# A nanobody against the helical face of an LprI family protein

A lysine sat in the middle of the site, with a largely charged stretch of helical surface on one side and a hydrophobic patch on the other. It belonged to a lysozyme inhibitor LprI family protein from Xanthomonadales, the target of a 123-residue nanobody (VHH).

Target sequence: MDTAIGDTEIEECASQDLSRADSALDLTYKATLATLDKMTSDGDKGAAEAKEQLIAAQRKWDDFRKSDCDVVFYLNVEGSIRIPETMKCMANHADHRRQQLQHLFD

Starting nanobody: QVQLVESGGGLVQAGGSLRLSCAASESILFFYTIGWFRQAPGPEREFVATISPGSDDIYYRNSVKGRFTISRDNAKNTVYLQMNNMKPEDTAVYYCAARAGSFSEDPEDYRYWGQGTQVTVSS

Predicted complex (target, then binder):
């Protein structure tokens, strides 16, 4: 959020960004699972396996994001930016993943 | 790498109290919603309580409200579940779990899980 001007406002802005990014990803992910379920019931022969692979991929993505952003967390252990920089890392990952999933059926 | 470890389970008499602890890594504690779930004999894990990382938003299953208290001690990297006035129906394996984002009662929404701690309430 480019409108933040103090340390507390920067952290609050980063927290709101992360919450929005994670919620948007959550919604897109669940919609993608539902689409695969519908494709399965409509007779698509690959959709059930695709759903299993998506679930597995999302779990690996969660692990990757956590580890990737832990690098940011520990590089800033003594700085006031530790929390907001880690939140920015996590939000950027979530936005990117959401975009990947949004284009899955293109 | 282990992200969540429960402790404090055991045997307690009906009406008694027990405190569970969930040791969490700092990177879970600060950024993830942490919740307690329990599993009695049967296939499903049941939501008990959650605490959000920033705002201390707290949610309880209705049947434990007023008896159980979830809290967080950031200095000790620990989330607690204080269980008072315990009943035989509280007997279960209790799990600590974490998810990114906001509150959810659905165990499928939680990515990281502890190994569980047995709680048994005798009549």
């Amino acid at each position: 959020m480019d409108t933040a001007i103090g340390d507390t406002e920067i952290e609050e802005c980063a927290s709101q960004d992360l919450s929005r990014a994670d919620s948007a990803l959550d919604l897109t992910y669940k919609a993608t699972l539902a689409t695969l379920d519908k494709m399965t019931s409509d007779g698509d022969k690959g959709a059930a396996e695709a759903k299993e692979q998506l679930i597995a991929a999302q779990r690996k993505w969660d692990d990757f994001r956590k580890s990737d952003c832990d690098v940011v967390f520990y590089l800033n252990v003594e700085g006031s930016i530790r929390i907001p920089e880690t939140m920015k890392c996590m939000a950027n990952h979530a936005d990117h993943r959401r975009q990947q999933l949004q284009h899955l059926f293109d | 790498q282990v992200q969540l470890v429960e402790s404090g389970g055991g045997l307690v008499q009906a009406g008694g109290s027990l405190r569970l602890s969930c040791a969490a890594s700092e990177s879970i504690l600060f950024f993830y919603t942490i919740g307690w779930f329990r599993q009695a004999p049967g296939p499903e894990r049941e939501f008990v309580a959650t605490i959000s990382p920033g705002s201390d938003d707290i949610y309880y299953r209705n049947s434990v409200k007023g008896r159980f208290t979830i809290s967080r001690d950031n200095a000790k990297n620990t989330v607690y579940l204080q269980m008072n006035n315990m009943k035989p129906e509280d007997t279960a394996v209790y799990y600590c779990a974490a998810r990114a984002g906001s509150f959810s009662e659905d165990p499928e929404d939680y990515r990281y899980w502890g190994q569980g701690t047995q709680v048994t309430v005798s009549s």

Numbering ran sequentially along each chain and followed no antibody scheme. The lysine, target Lys66, initially met the binder's framework and two of its binding loops, CDR1 and CDR3. CDR1 covered the target's hydrophobic Phe73, Ile83, Met87 and Met90, while CDR3 formed salt bridges with its Asp26, Lys30 and Asp63.

All structures and outcomes were computed, and none was measured by experiment. Each design was made from the best one so far, the incumbent, and compared with it.

## CDR3 and the charged surface

With p.Tyr112His, binding was expected to decrease relative to the incumbent. The CDR3 tyrosine had hydrogen-bonded to target Asp63 and the backbone of Asp62 while resting against Lys66. Histidine only grazed the aspartates, probably because its shorter side chain lacked the reach of the phenol. Tyrosine was kept.

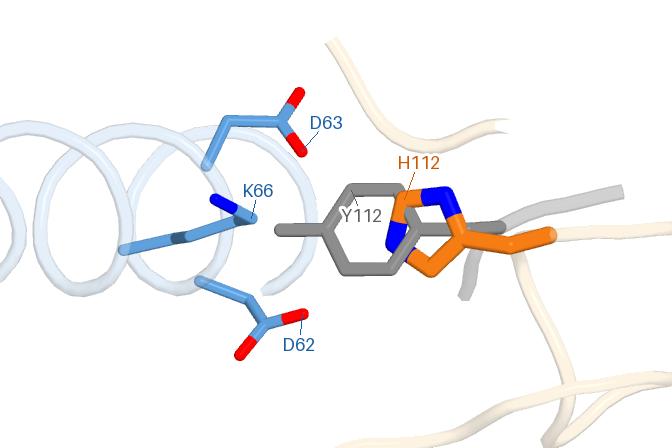
The p.Tyr112His site with target Asp62, Asp63 and Lys66, showing the old side chain in gray, the new one in orange and target residues in blue. Here and below, any dashes link polar atoms that lie close in one sampled model; the text goes by what most predictions agree on, which may be fewer bonds.

Under p.Ser102Gly, predicted affinity held steady. Neither residue at this CDR3 position made lasting contact with the target, so the hydroxyl appeared dispensable in this setting. The incumbent stood.

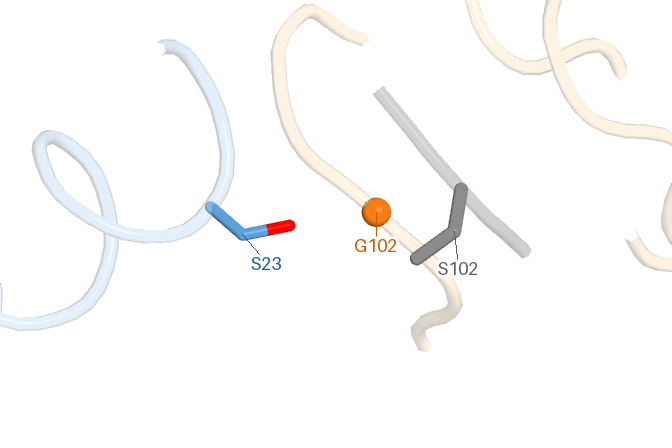
The p.Ser102Gly site with target Ser23.

Relative to the incumbent, p.Asp109Gln was predicted to strongly disfavor complex formation. The CDR3 aspartate had formed a salt bridge with target Lys30, despite lying near the like charge of Asp26. With glutamine, the binder could not be placed reliably. Losing the ion pair plausibly cost more than relieving the repulsion gained, and aspartate stayed.

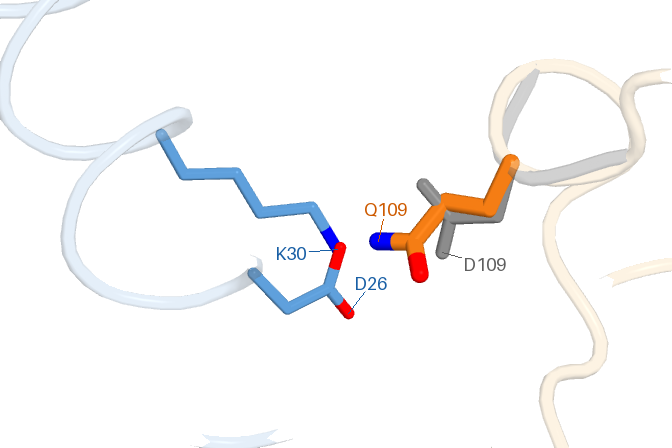
The p.Asp109Gln variant laid onto the earlier pose, with target Asp26 and Lys30.

## From the hydrophobic patch to the central lysine

Once p.Phe30Leu was introduced, binding was expected to stay level with the incumbent. Leucine lay against target Phe73 and Ile83 just as the CDR1 phenylalanine had, suggesting that an aliphatic group could serve here as well as a ring. The substitution was not carried forward.

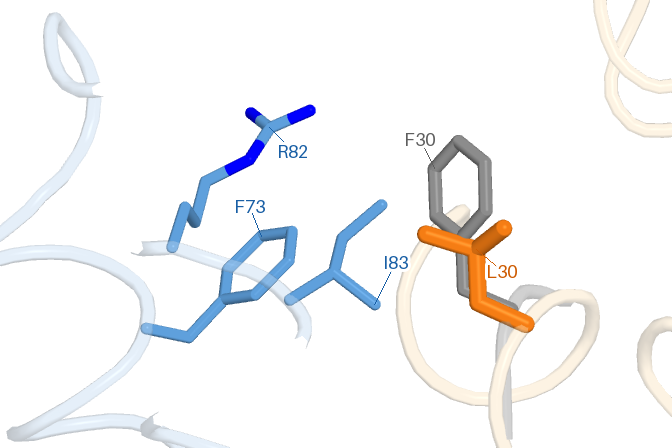
The p.Phe30Leu site with target Phe73, Arg82 and Ile83.

Under p.Arg111Lys, computed affinity went down. In CDR3, arginine had paired with target Asp63, hydrogen-bonded to the backbone of Arg59, and packed against Arg59 and Asp62. Lysine kept only the salt bridge, and the binder's Tyr112 lost its contact with target Lys66. The flat guanidinium group, with its several hydrogen-bond donors, apparently supplied more than charge, and arginine was retained.

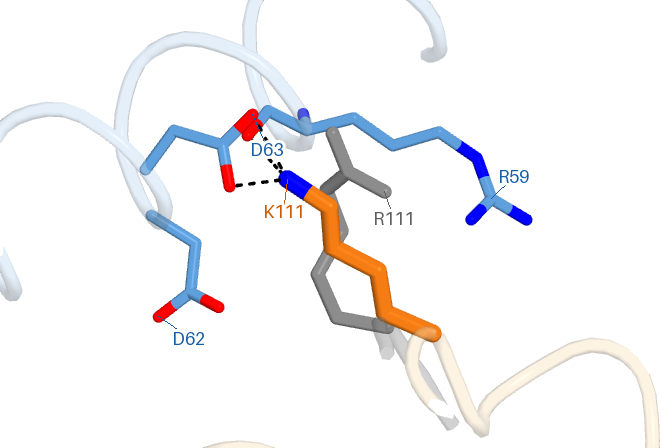
The p.Arg111Lys site with target Arg59, Asp62 and Asp63.

Against the incumbent, p.Ala100Gly was predicted to favor complex formation. Both residues merely brushed target Asp22 and Arg65, but the next CDR3 residue, Gly101, gained a backbone hydrogen bond to Asp22. Removing the methyl group may have given the loop the room or freedom to settle against the helix. This design became the incumbent.

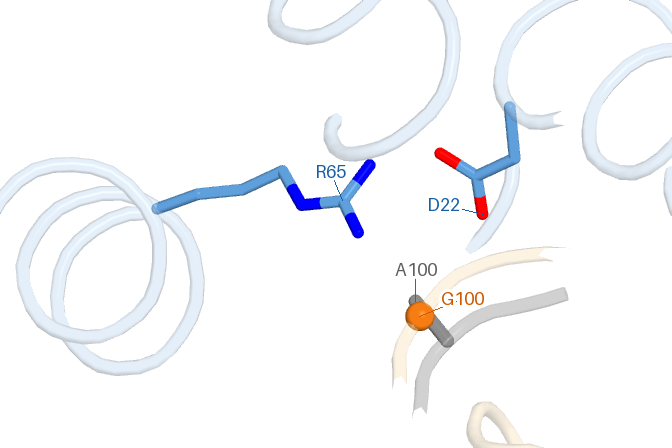
The p.Ala100Gly site with target Asp22 and Arg65.

With p.Ser27Leu added, binding was expected to increase over the incumbent. The CDR1 serine had hydrogen-bonded to target Lys66, whereas leucine packed against it. The binder's Val2 also came to rest on the lysine, and the backbone of its Glu26 took up a hydrogen bond there. Binder Ile28 and Tyr112 left Lys66, and Ile28 replaced Glu26 against target Phe73. A lysine offers a hydrocarbon stem as well as a charged tip, and the new arrangement may have suited both. Leu27 joined Gly100 in the incumbent.

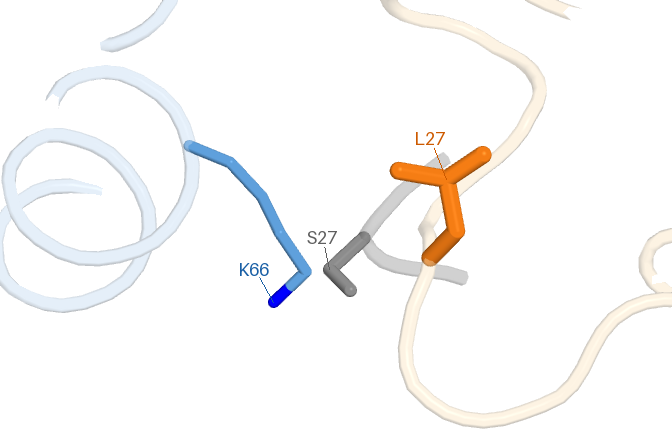
The p.Ser27Leu site with target Lys66, the old binder laid onto the new pose.

## Along the CDR3 loop

Under p.Arg111Ile, predicted affinity fell sharply. The variant had no dependable placement on the target, so its contacts could not be read. Branched and nonpolar, isoleucine could reproduce neither the salt bridge to target Asp63 nor the side-chain hydrogen bond to the Arg59 backbone, a likely reason for the loss. Arginine stayed.

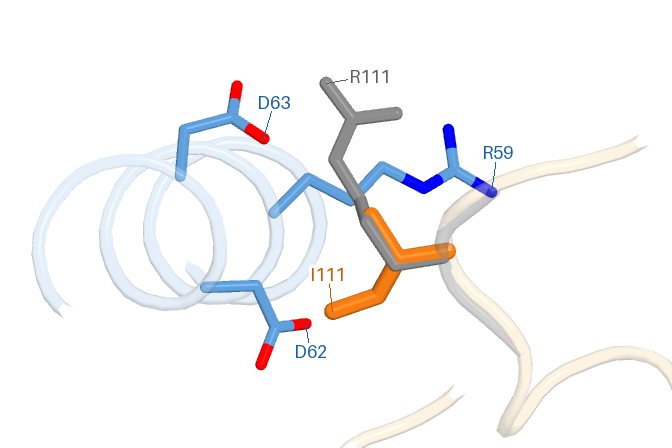
The p.Arg111Ile variant laid onto the earlier pose, with target Arg59, Asp62 and Asp63.

Relative to the incumbent, p.Gly100His was modelled as strongly disfavoring the complex. Where glycine had hardly met the target, histidine packed against and hydrogen-bonded to Asp62 and Arg65. The binder's Ser102, which by then rested on target Asp22 and Ser23, lost that packing but gained a hydrogen bond to Ser23. The added contacts did not explain the decline, although the bulky ring may have unseated the neighboring loop. Glycine was kept.

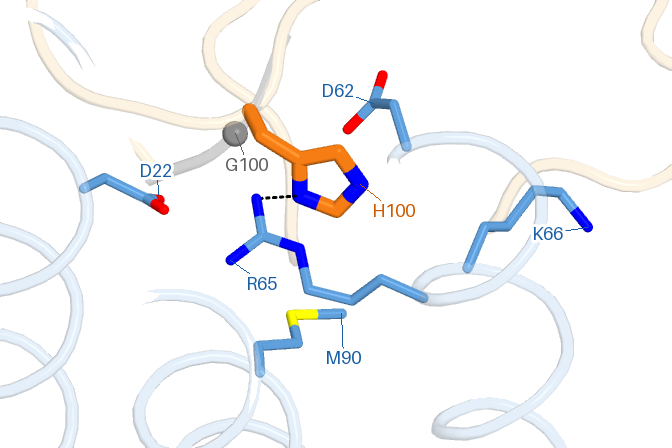
The p.Gly100His site with target Asp22, Asp62, Arg65, Lys66 and Met90.

With p.Ser104Ala, binding was expected to match that of the incumbent. Neither side chain engaged the target consistently from this part of CDR3, so there was probably little to lose with the hydroxyl. The substitution was left behind.

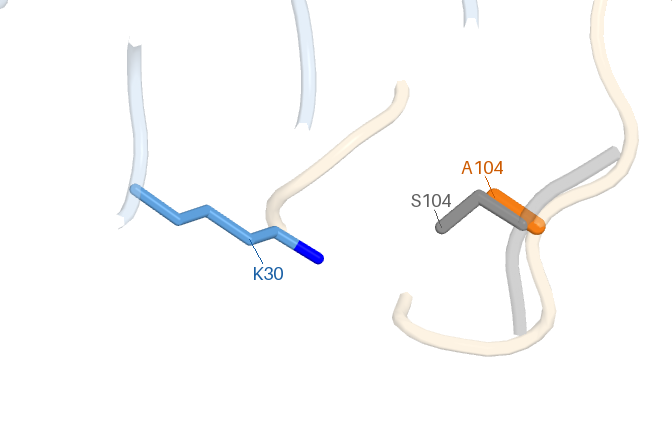
The p.Ser104Ala site with target Lys30.

## The binder's tyrosines around target Lys66

Under p.Tyr32Asp, computed affinity dropped steeply. In the incumbent, this CDR1 tyrosine lay against target Lys66 and Met90, but no trustworthy bound arrangement emerged with aspartate. A short, strongly hydrated carboxylate was presumably a poor replacement for a ring beside methionine. The design was set aside.

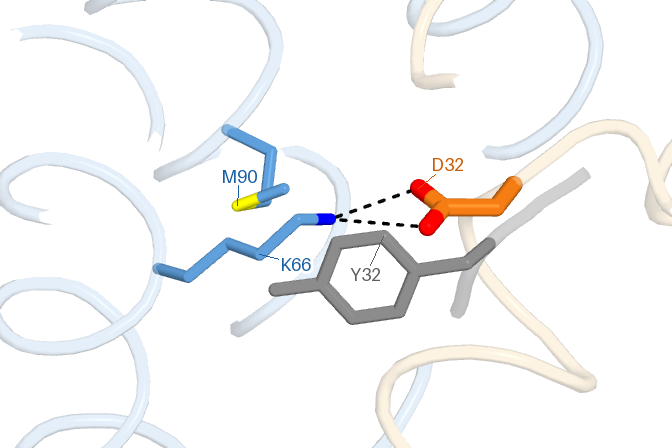
The p.Tyr32Asp site with target Lys66 and Met90.

Compared with the incumbent, p.Tyr112Leu was predicted to make complex formation much less favorable. The tyrosine's hydrogen bond to target Asp63 disappeared, and leucine found no stable contact. The binder's adjacent Arg111 also lost its hydrogen bond to the target's Arg59 backbone and its packing on Asp62. Together with the histidine result, this suggested a need for both the length and the hydroxyl of tyrosine, which was retained.

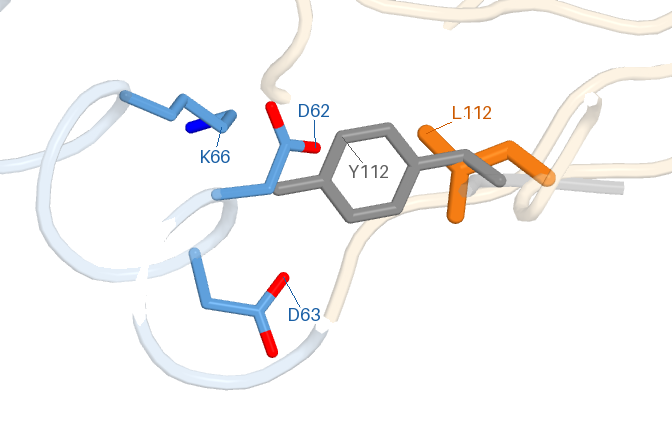
The p.Tyr112Leu site with target Asp62, Asp63 and Lys66.

Once p.Tyr32Glu was introduced, binding was expected to fall far below that of the incumbent. Glutamate still touched target Lys66 but gave up Met90, and the binder shifted. Its Val2 and Glu26 left Lys66, with Glu26 forming a salt bridge to target Arg82. Its Leu27 traded packing on Lys66 for a backbone hydrogen bond and moved against target Phe73. These new contacts apparently could not compensate for the missing ring, and the incumbent stood.

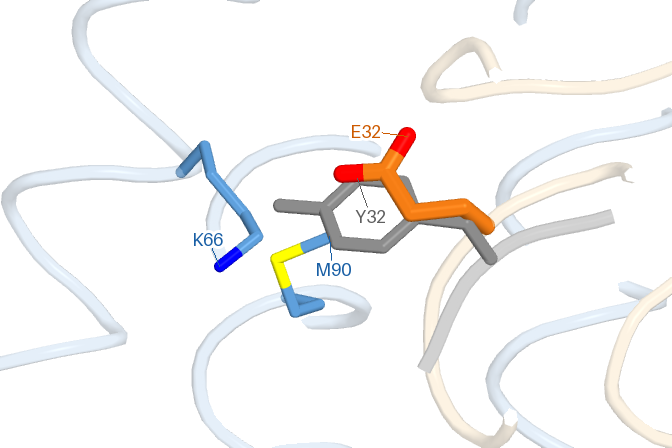
The p.Tyr32Glu site with target Lys66 and Met90.

## CDR3 beside target Asp62

Under p.Arg111Lys, now made alongside Leu27 and Gly100, predicted affinity went down greatly. This time lysine kept both the salt bridge to target Asp63 and the hydrogen bond to the Arg59 backbone. It again lacked the packing on Arg59 and Asp62, and the binder's Ser102 lost contact with target Asp22. The repeated result pointed to arginine's shape as part of its value, and it stayed.

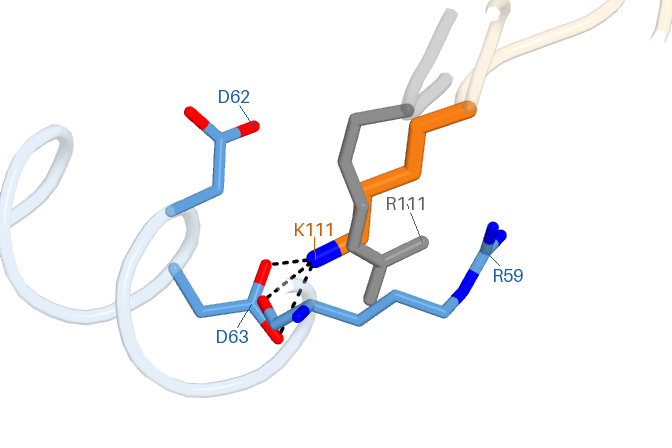
The p.Arg111Lys site with target Arg59, Asp62 and Asp63.

Relative to the incumbent, p.Gly100Pro was computed to weigh heavily against complex formation. Proline packed against target Asp62, where glycine had only skimmed Asp22 and Arg65, and the binder's Asp56 came near the like charge of target Glu12. Glycine had now outperformed alanine, histidine and proline, consistent with a need for a small, flexible residue, and it was kept.

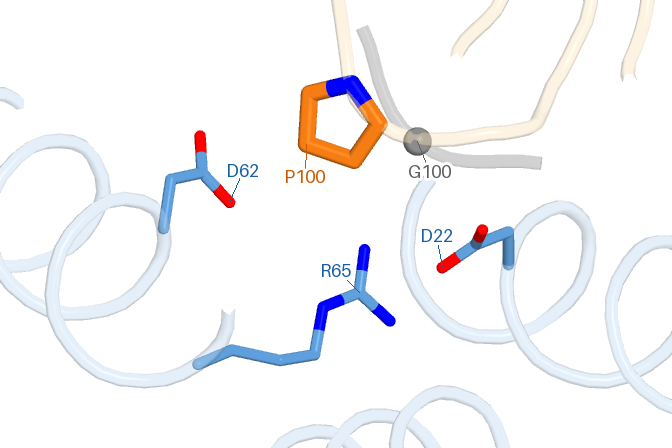
The p.Gly100Pro site with target Asp22, Asp62 and Arg65.

## CDR1 and the target's methionines

With p.Phe30Met, binding was expected to increase relative to the incumbent. Phenylalanine at this stage touched target Ile83 and Met87, whereas methionine touched only Ile83. The binder's Pro53 also lost a backbone hydrogen bond to target Ser15. The contacts therefore did not account for the gain, though a flexible, unbranched hydrophobic chain may have fitted more easily. This design became the incumbent.

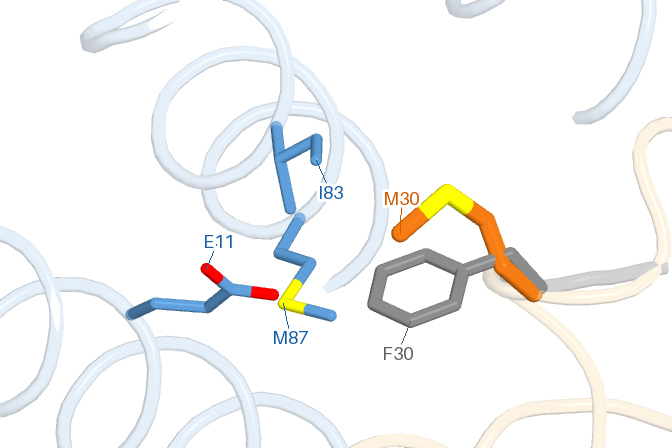
The p.Phe30Met site with target Glu11, Ile83 and Met87.

Under p.Tyr32Lys, modelled affinity fell a long way. Tyrosine had rested on target Met90, and the lysine variant could not be positioned with confidence. Charges of both signs had now fared badly here, implying that the neutral packing surface was what mattered. Tyrosine was retained.

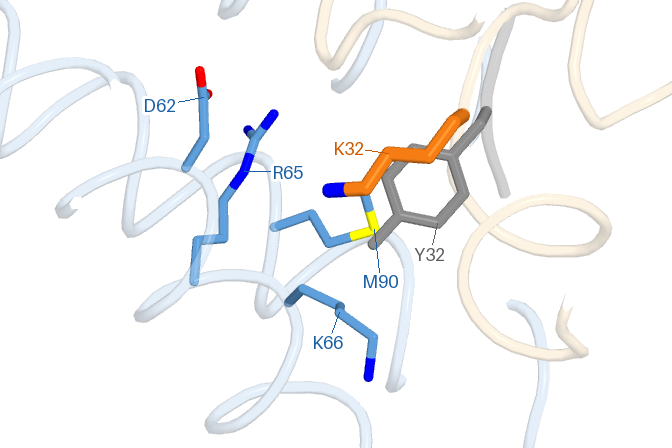
The p.Tyr32Lys variant laid onto the earlier pose, with target Asp62, Arg65, Lys66 and Met90.

## The whole interface

The best design overall carried p.Ser27Leu + p.Phe30Met + p.Ala100Gly. It was predicted to bind far better than the starting nanobody, with a confidently modelled interface.

Final nanobody: QVQLVESGGGLVQAGGSLRLSCAASELILMFYTIGWFRQAPGPEREFVATISPGSDDIYYRNSVKGRFTISRDNAKNTVYLQMNNMKPEDTAVYYCAARGGSFSEDPEDYRYWGQGTQVTVSS

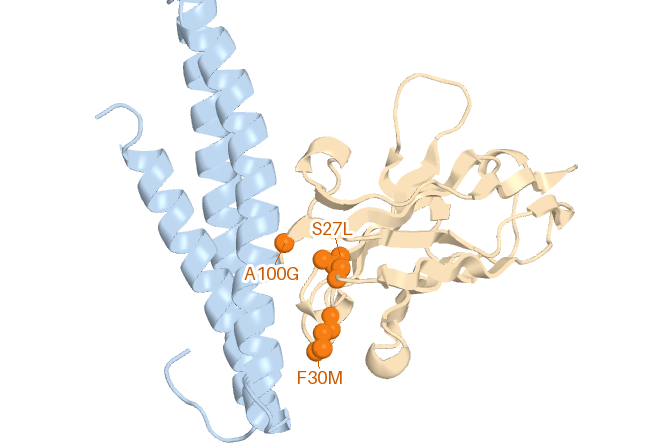
The final complex, with the target in pale blue, the binder in pale orange and side chains that differ from the start as orange spheres.

In CDR1, the predictions favored hydrophobic side chains: Leu27 against target Lys66, Met30 against Ile83 and Tyr32 against Met90. The binder's Phe31 spread across the hydrophobic patch but was never varied. In CDR3, they favored specific polar partners: Asp109 for target Lys30, and Arg111 and Tyr112 for Asp63 and its surroundings. The binder's Arg99, also untested, paired with target Asp26. Glycine was preferred at binder position 100, apparently helping the adjacent backbone reach target Asp22.

The predictions argued against a charge at binder position 32, bulk or rigidity at 100, a neutral amide at 109 and shorter replacements for Tyr112. At position 111, even lysine was disfavored, so a matching charge appeared insufficient without the packing that arginine provided.